A glutamate on a helix of the target, an acyl-CoA thioesterase from Gammaproteobacteria (possibly a single domain of it), lies among valines and a tyrosine where the CDR2 loop of a 115-residue nanobody meets the surface. All structures and binding changes described here are computational predictions, not experimental observations.

Target sequence: MIELEATVEVLVAYHDCDPAGVVWHGNYLRYFDEARCVLLDKINYGYTEMEKAGHVWPVIDANVRYLKAVGFDEKIQVTARLEEYEYRLKLSYQVHNSAGALVTKGMTVQVAVNKETEEMCMGSPRVLFERLGIEYV

Starting nanobody: QVQLQESGGGLVQAGGSLRLSCAVSGIAIENFRMYWYRQAPGKQRELVAIITIGGLTWYADSAKGRFTISRDNTKNTVYLQMDNLKPEDTAVYYCNAKDYSNDYWGQGTQVTVSS

Co-folded model of the target and the binder:
Amino acid sequence: MIELEATVEVLVAYHDCDPAGVVWHGNYLRYFDEARCVLLDKINYGYTEMEKAGHVWPVIDANVRYLKAVGFDEKIQVTARLEEYEYRLKLSYQVHNSAGALVTKGMTVQVAVNKETEEMCMGSPRVLFERLGIEYV
Amino acid sequence: QVQLQESGGGLVQAGGSLRLSCAVSGIAIENFRMYWYRQAPGKQRELVAIITIGGLTWYADSAKGRFTISRDNTKNTVYLQMDNLKPEDTAVYYCNAKDYSNDYWGQGTQVTVSS
Repeated sequence: MIELEATVEVLVAYHDCDPAGVVWHGNYLRYFDEARCVLLDKINYGYTEMEKAGHVWPVIDANVRYLKAVGFDEKIQVTARLEEYEYRLKLSYQVHNSAGALVTKGMTVQVAVNKETEEMCMGSPRVLFERLGIEYV
Repeated sequence: QVQLQESGGGLVQAGGSLRLSCAVSGIAIENFRMYWYRQAPGKQRELVAIITIGGLTWYADSAKGRFTISRDNTKNTVYLQMDNLKPEDTAVYYCNAKDYSNDYWGQGTQVTVSS
């Protein structure tokens, strides 16, 4: 069982908000992407390292559940957590406001695609297991 | 040609503050994730802080509450404000810029915190 997570702080910008004055629902996916990048940087497997290893990792599934609106100039904490890595890269996300309340949650799934052949990998590349510190058997 | 130049290091007493700067030329930092790393003698280089393209920040546990990363895209410069410095913060601090394909490093600036 691997315990890997990263929390980023967001100060909600005016341009992140829709006409109702709350974070436009699509911007949560951007926050998730940025938190995921930080999580992957912690294991030295960011997008630059993925490319060097010959892979791209498209998102193939995403889900967001909006629980409480977040407005301009609010500080929120976006936590990405590794859920699955053997065949797909599955992350969960939780967004908390400054009062510590859960305001949004989500999930993404990515699969490895070989850059040269353009084929989806059946399981996650060995390099991912190595960066997680897991024995690949 | 891309150049990252750190400055603002030096000798400071414990409890003091320093502000590091990373002046960048050859790229527009607004298109890059910006990082601060540090390396103490005999230790592995460790990640200290990140500021994303969208302005989101992350800090290592050793830096949380004391260090602040920021960027000024008009000056093409990234900063690390370091407050309440401890002897354990003594290290060479490196600026790093990454996008999908590129990974640029500065030469580093020495920070020494005396007790």

Numbering runs sequentially along each chain and follows no antibody scheme. The glutamate is target E34, and the acidic site around it extends from a strand carrying V8, E9 and V10 to a helical stretch at Y47 to E51. Each variant is built on, and compared with, the best design so far, called the incumbent.

The first mutation, G54->H, replaces a CDR2 glycine that only grazes target R30 and E34. It is predicted to hurt binding severely. The variant has no reliable docked arrangement, which suggests that the loop needs either the small size or the backbone freedom of glycine.

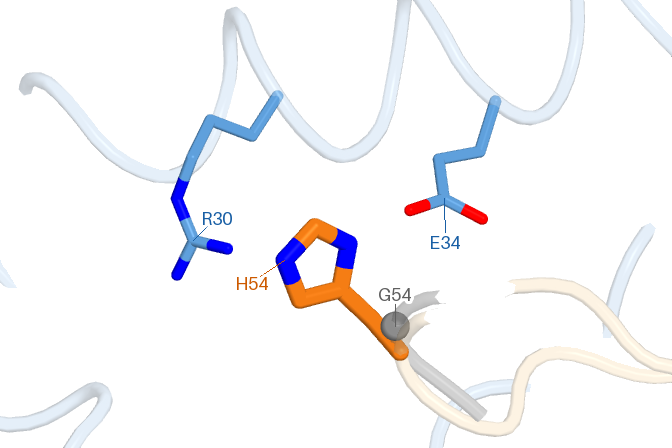
G54->H beside target R30 and E34, with the old side chain gray, the new one orange and target residues blue. Each close-up shows one of several predicted models, with close polar atoms joined by dashes; the text follows the consensus of the predictions, so the two can differ.

Y100->F removes the hydroxyl from a CDR3 tyrosine that rests against target Y47 and forms a backbone hydrogen bond with target T48. The modelled complex seems more loosely bound, and its geometry becomes uncertain. The hydroxyl makes no identified contact, so the cause is unclear, though a wholly nonpolar ring may suit this spot poorly.

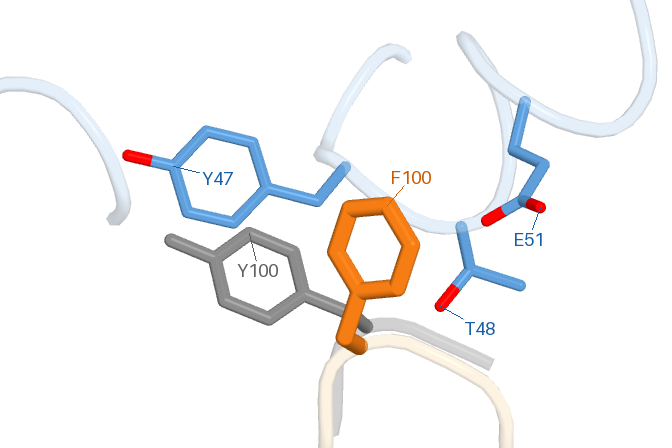
Y100->F with target Y47, T48 and E51.

R33->H alters a CDR1 arginine in marginal contact with target C37 and D41. For this binder, the mutation is predicted to hinder binding. No dependable placement emerges. Histidine is shorter and mostly neutral, so it plausibly complements the nearby aspartate less well.

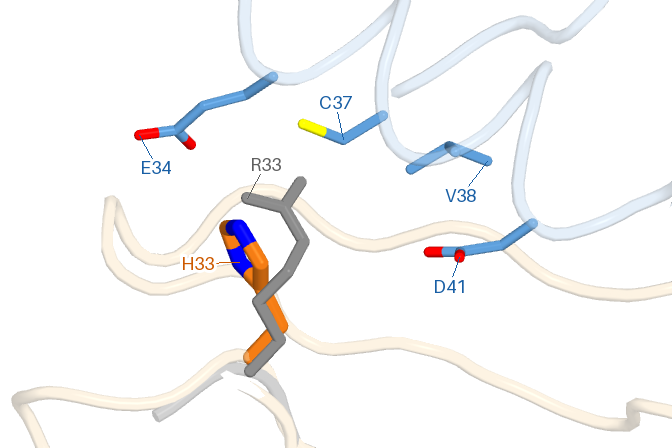
R33->H with target E34, C37, V38 and D41.

S101->R lengthens a CDR3 serine that brushes target T48 and E51. Predicted affinity probably stays level with the incumbent, and the serine is kept. The arginine does form a salt bridge with target E51, but such a pair may repay little more than the cost of shedding water and fixing a flexible side chain.

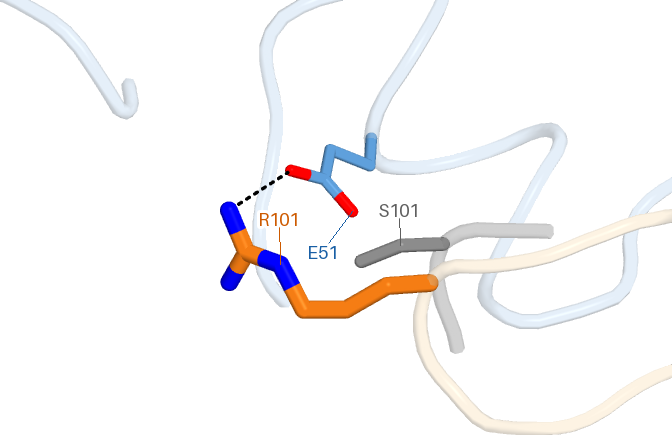
S101->R with target E51.

Y100->E puts an acid in place of the CDR3 tyrosine that contacts target Y47 and T48. In the prediction it neither helps nor hurts binding, and it is not adopted. The glutamate still lies against target Y47 and adds a main-chain hydrogen bond with target T48, while binder K98 loses its salt bridge to target E49. These changes may cancel, and the aromatic ring appears dispensable.

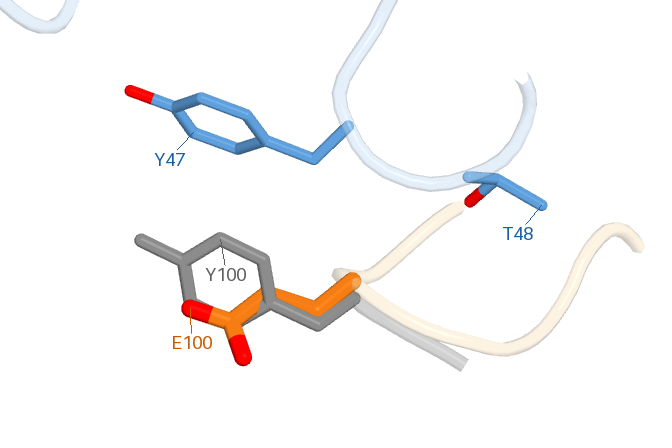
Y100->E with target Y47 and T48.

R33->K keeps the positive charge of the CDR1 arginine at the edge of target C37 and D41. The complex is predicted to be much more loosely bound, and no convincing binding mode is found. Charge alone therefore seems insufficient. Both lysine and histidine lack the reach and the flat, hydrogen-bonding guanidinium group of arginine.

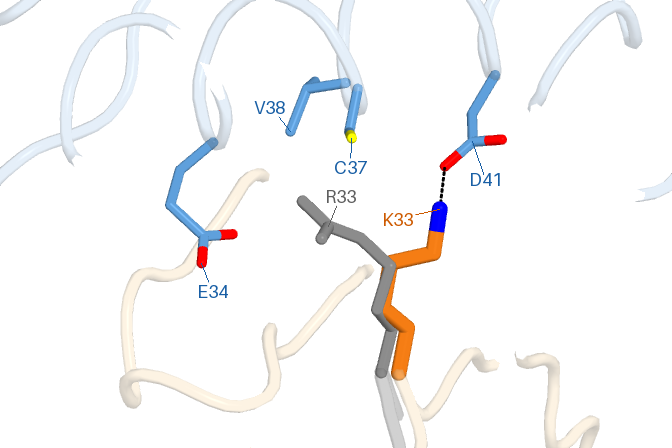
R33->K with target E34, C37, V38 and D41.

G54->Y places a phenol ring at the glycine that skirts target R30 and E34. This mutation is expected to hinder binding greatly. As with histidine, the nanobody cannot be placed with confidence, consistent with a loop position that has little room for a ring.

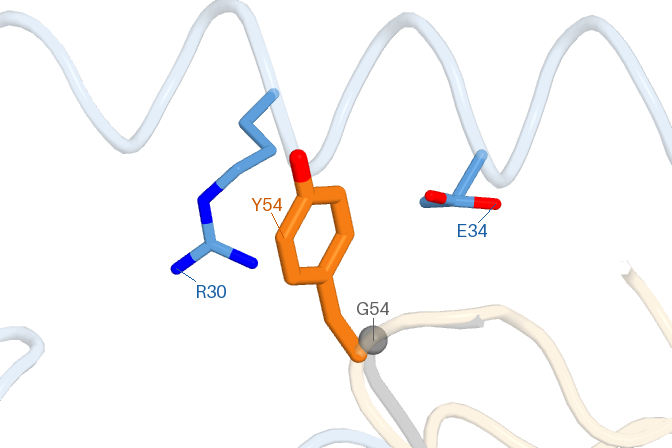
G54->Y with target R30 and E34.

L56->F enlarges a CDR2 leucine seated against target V8, V10, Y31 and E34. Predicted affinity probably rises above the incumbent, and the mutation is carried forward. Phenylalanine touches the same residues, so the gain likely comes from filling this largely hydrophobic patch more completely. Elsewhere, binder Y100 gains contact with target E51, and binder T52 stops packing against target E34 while keeping its hydrogen bond.

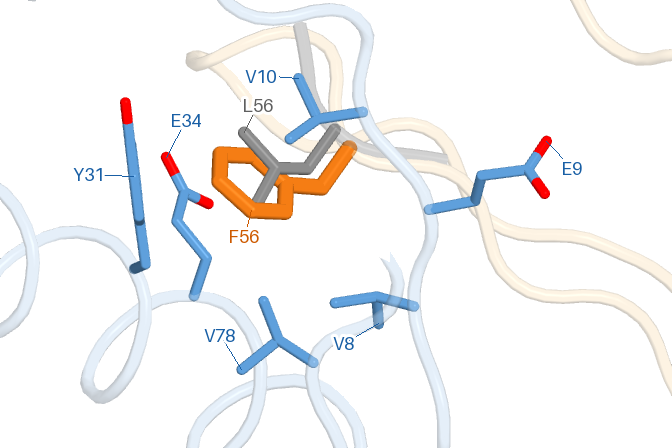
L56->F with target V8, E9, V10, Y31, E34 and V78.

On the L56->F background, I53->T makes a CDR2 residue at the fringe of target E34 smaller and more polar. Computed binding is essentially unchanged, and isoleucine stays. Threonine makes equally little contact, suggesting that this side chain contributes little.

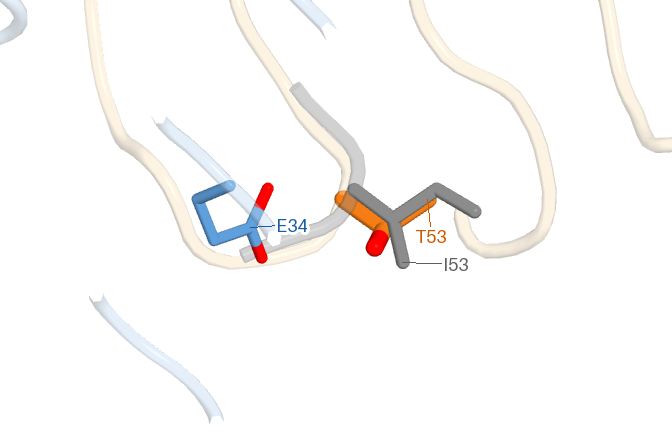
I53->T with target E34.

I50->F substitutes a ring for the CDR2 isoleucine that leans on target V38. The modelled complex seems far more loosely bound, with no well-defined orientation. The isoleucine probably fits the valine closely, and a larger, rigid group may hold the surfaces apart.

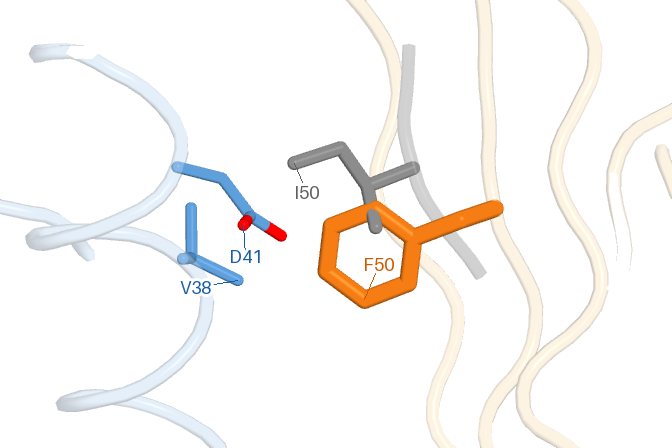
I50->F with target V38 and D41.

F56->I returns an aliphatic side chain to the position covering target V8, V10, Y31 and E34. It is predicted to hinder binding. Isoleucine no longer reaches target Y31. Binder T52 regains packing against target E34, but binder T52 and G54 lose their hydrogen bonds to it, and binder T57 loses its main-chain bond to target E9. The phenylalanine thus seems to help seat the whole loop.

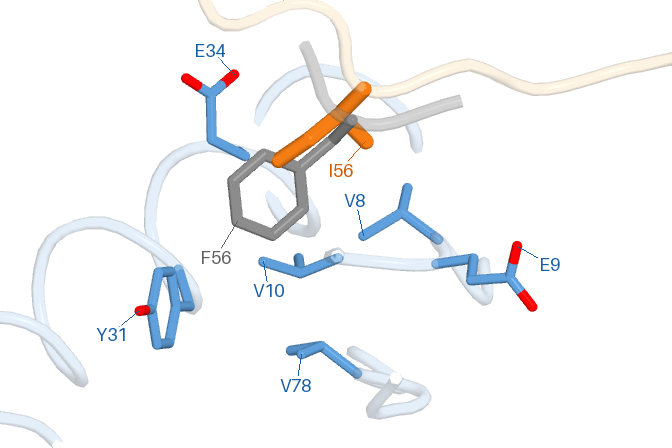
F56->I with target V8, E9, V10, Y31, E34 and V78.

I50->R introduces a long, charged side chain where isoleucine meets target V38. Predicted affinity probably sinks far below the incumbent, and the model settles on no credible complex. Despite the acids nearby, this result and that for phenylalanine point to a need for a compact nonpolar residue.

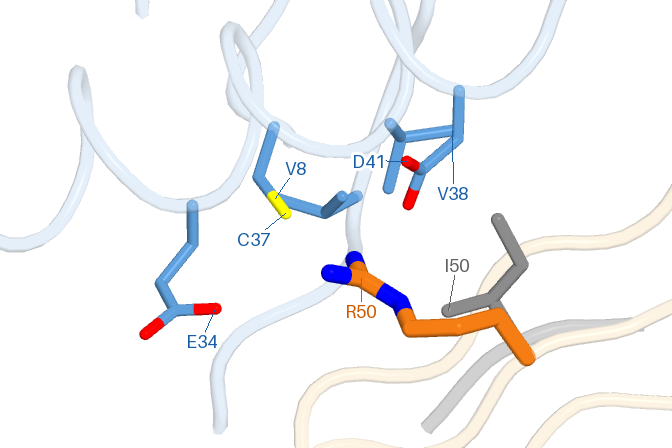
I50->R with target V8, E34, C37, V38 and D41.

Y100->N shortens the CDR3 tyrosine, which now touches target Y47 and E51 and keeps its backbone bond to target T48. The mutation has no clear effect on predicted binding, and tyrosine is retained. Asparagine preserves only the backbone bond, so the packing seems to matter little. Tyrosine, glutamate and asparagine share a polar end that phenylalanine lacks, which may explain the pattern.

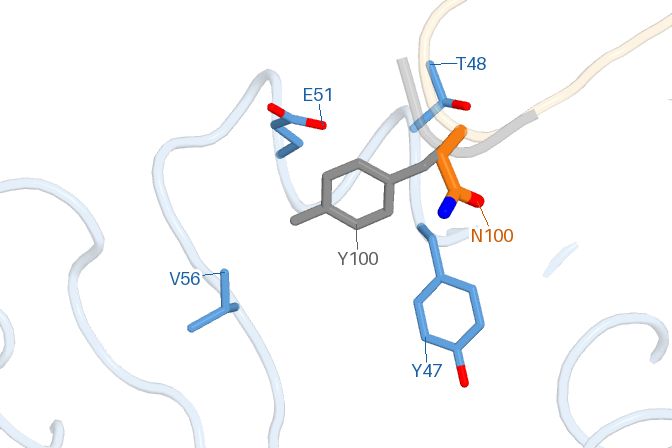
Y100->N with target Y47, T48, E51 and V56.

T57->H changes a CDR2 threonine whose main chain hydrogen-bonds to that of target E9. The modelled complex seems less tightly bound. That bond survives, and the only loss is between binder Y100 and target E51, so the contacts offer little explanation. Threonine's preference for an extended backbone may favor pairing with the target strand.

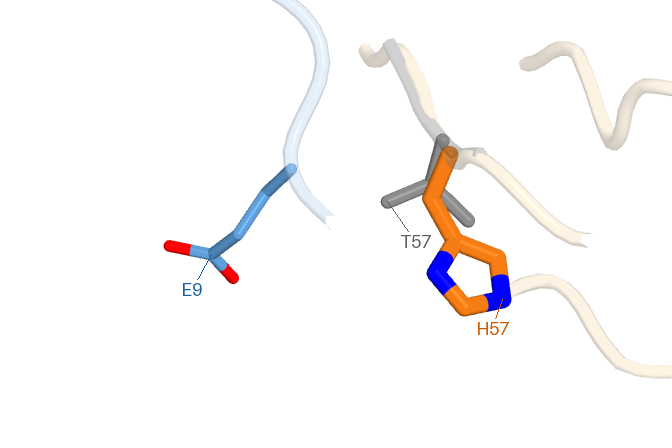
T57->H with target E9.

Y35->H puts a smaller ring at a CDR1 position that both touches and hydrogen-bonds to target D41. It is predicted to help binding greatly, and the variant becomes the incumbent. Histidine keeps both interactions, while binder R33 now packs against target C37 and binder framework residue L47 against target K42. CDR3 gives up its K98 salt bridge to target E49, its D99 backbone bond to target T48 and its Y100 contact with target E51. The shorter side chain probably lets the nanobody settle closer to the helix bearing D41, outweighing those losses.

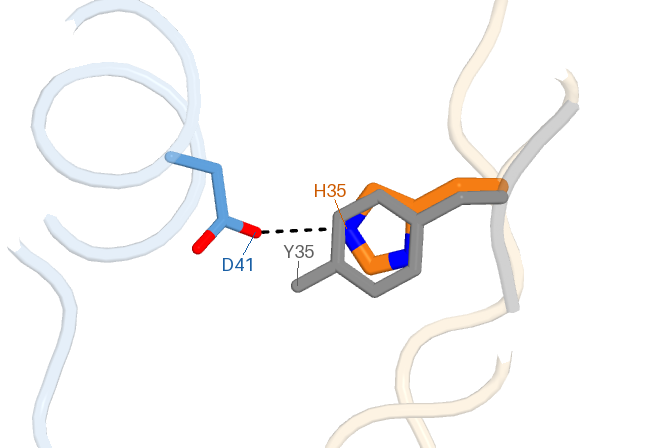
Y35->H with target D41.

With both L56->F and Y35->H in place, W58->S removes a CDR2 tryptophan spanning target A6, V38 and K42. Predicted affinity probably falls far below the incumbent. Serine hydrogen-bonds to the backbone of target T7 and touches target V8, and binder D99 recovers its bond to target T48. These additions apparently cannot replace a broad ring covering both strand and helix.

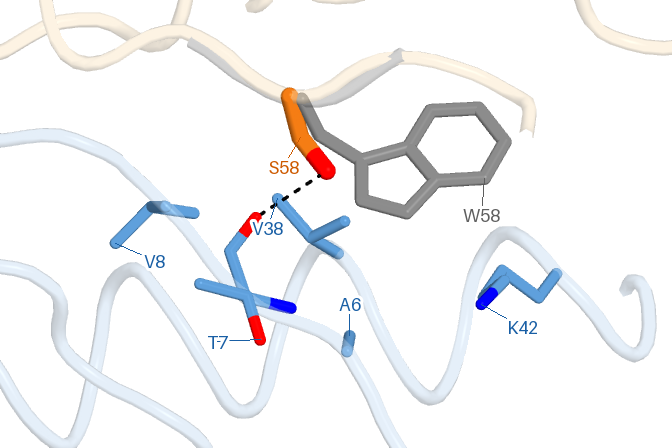
W58->S with target A6, T7, V8, V38 and K42.

D99->N neutralizes a CDR3 aspartate that now scarcely reaches target T48. It neither helps nor hurts computed binding, and it is not kept. Asparagine is just as peripheral, so the charge here probably has little influence.

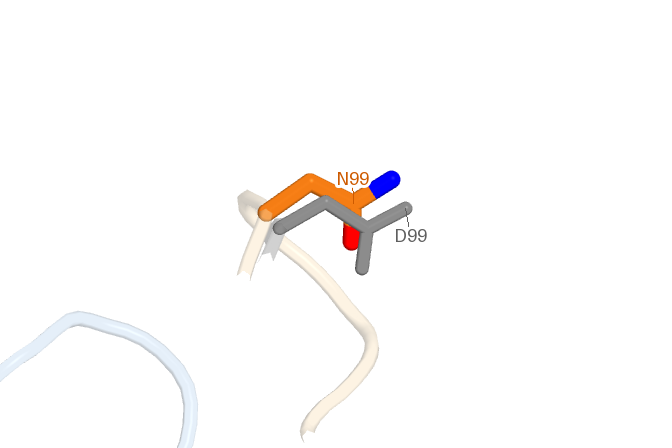
D99->N, with no target residue near enough to be shown.

T52->E replaces the CDR2 threonine that hydrogen-bonds to target E34. The complex is predicted to be much more loosely bound, and its arrangement is unresolved. The likely cause is that a small hydrogen-bond donor gives way to a longer acid, which repels the target glutamate.

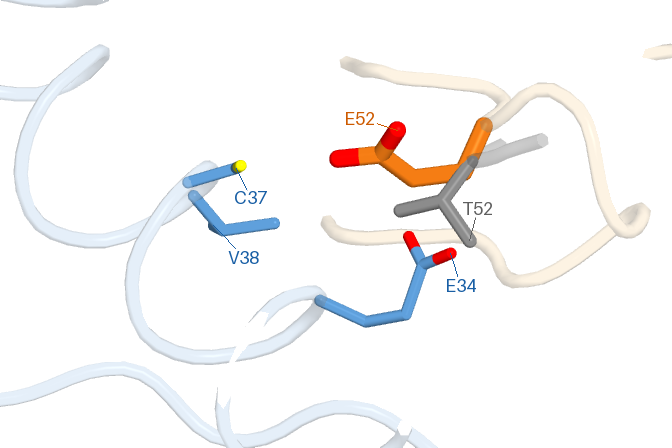
T52->E with target E34, C37 and V38.

The best design overall carries L56->F and Y35->H. It is predicted to bind far better than the starting nanobody, and its interface is modelled with confidence.

Final nanobody: QVQLQESGGGLVQAGGSLRLSCAVSGIAIENFRMHWYRQAPGKQRELVAIITIGGFTWYADSAKGRFTISRDNTKNTVYLQMDNLKPEDTAVYYCNAKDYSNDYWGQGTQVTVSS

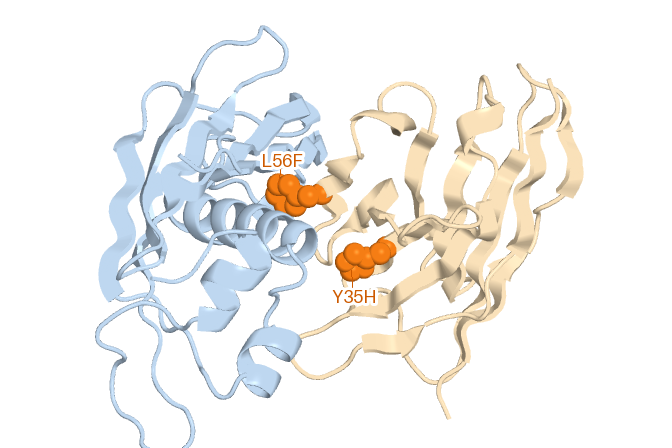
The final complex, with the target pale blue, the binder pale orange and the side chains that differ from the start as orange spheres.

The predictions favor a binder that grips this target mainly through CDR1 and CDR2. Target D41 is best met by a compact hydrogen-bonding ring, binder H35, together with binder R33, which forms a salt bridge to it in the final model. Target E34 takes hydrogen bonds from binder T52 and the backbone of binder G54. The nonpolar surface calls for matched shapes: an aromatic ring at binder position 56 over target V8, V10 and Y31, a compact aliphatic residue at 50 against target V38, and tryptophan at 58 across target A6, V38 and K42. Threonine is preferred to histidine at 57, where the main chain pairs with target E9.

The predictions disfavor rings at binder position 54, bulk or charge at 50, an acid at 52, a small side chain at 58, and lysine or histidine at 33. Positions 53, 99 and 101 tolerate the mutations tested, and 100 accepts polar residues but not phenylalanine. Salt bridges from CDR3 appear to add little, so close fit around target E34, V38 and D41 is favored over simply adding positive charge to face an acidic surface.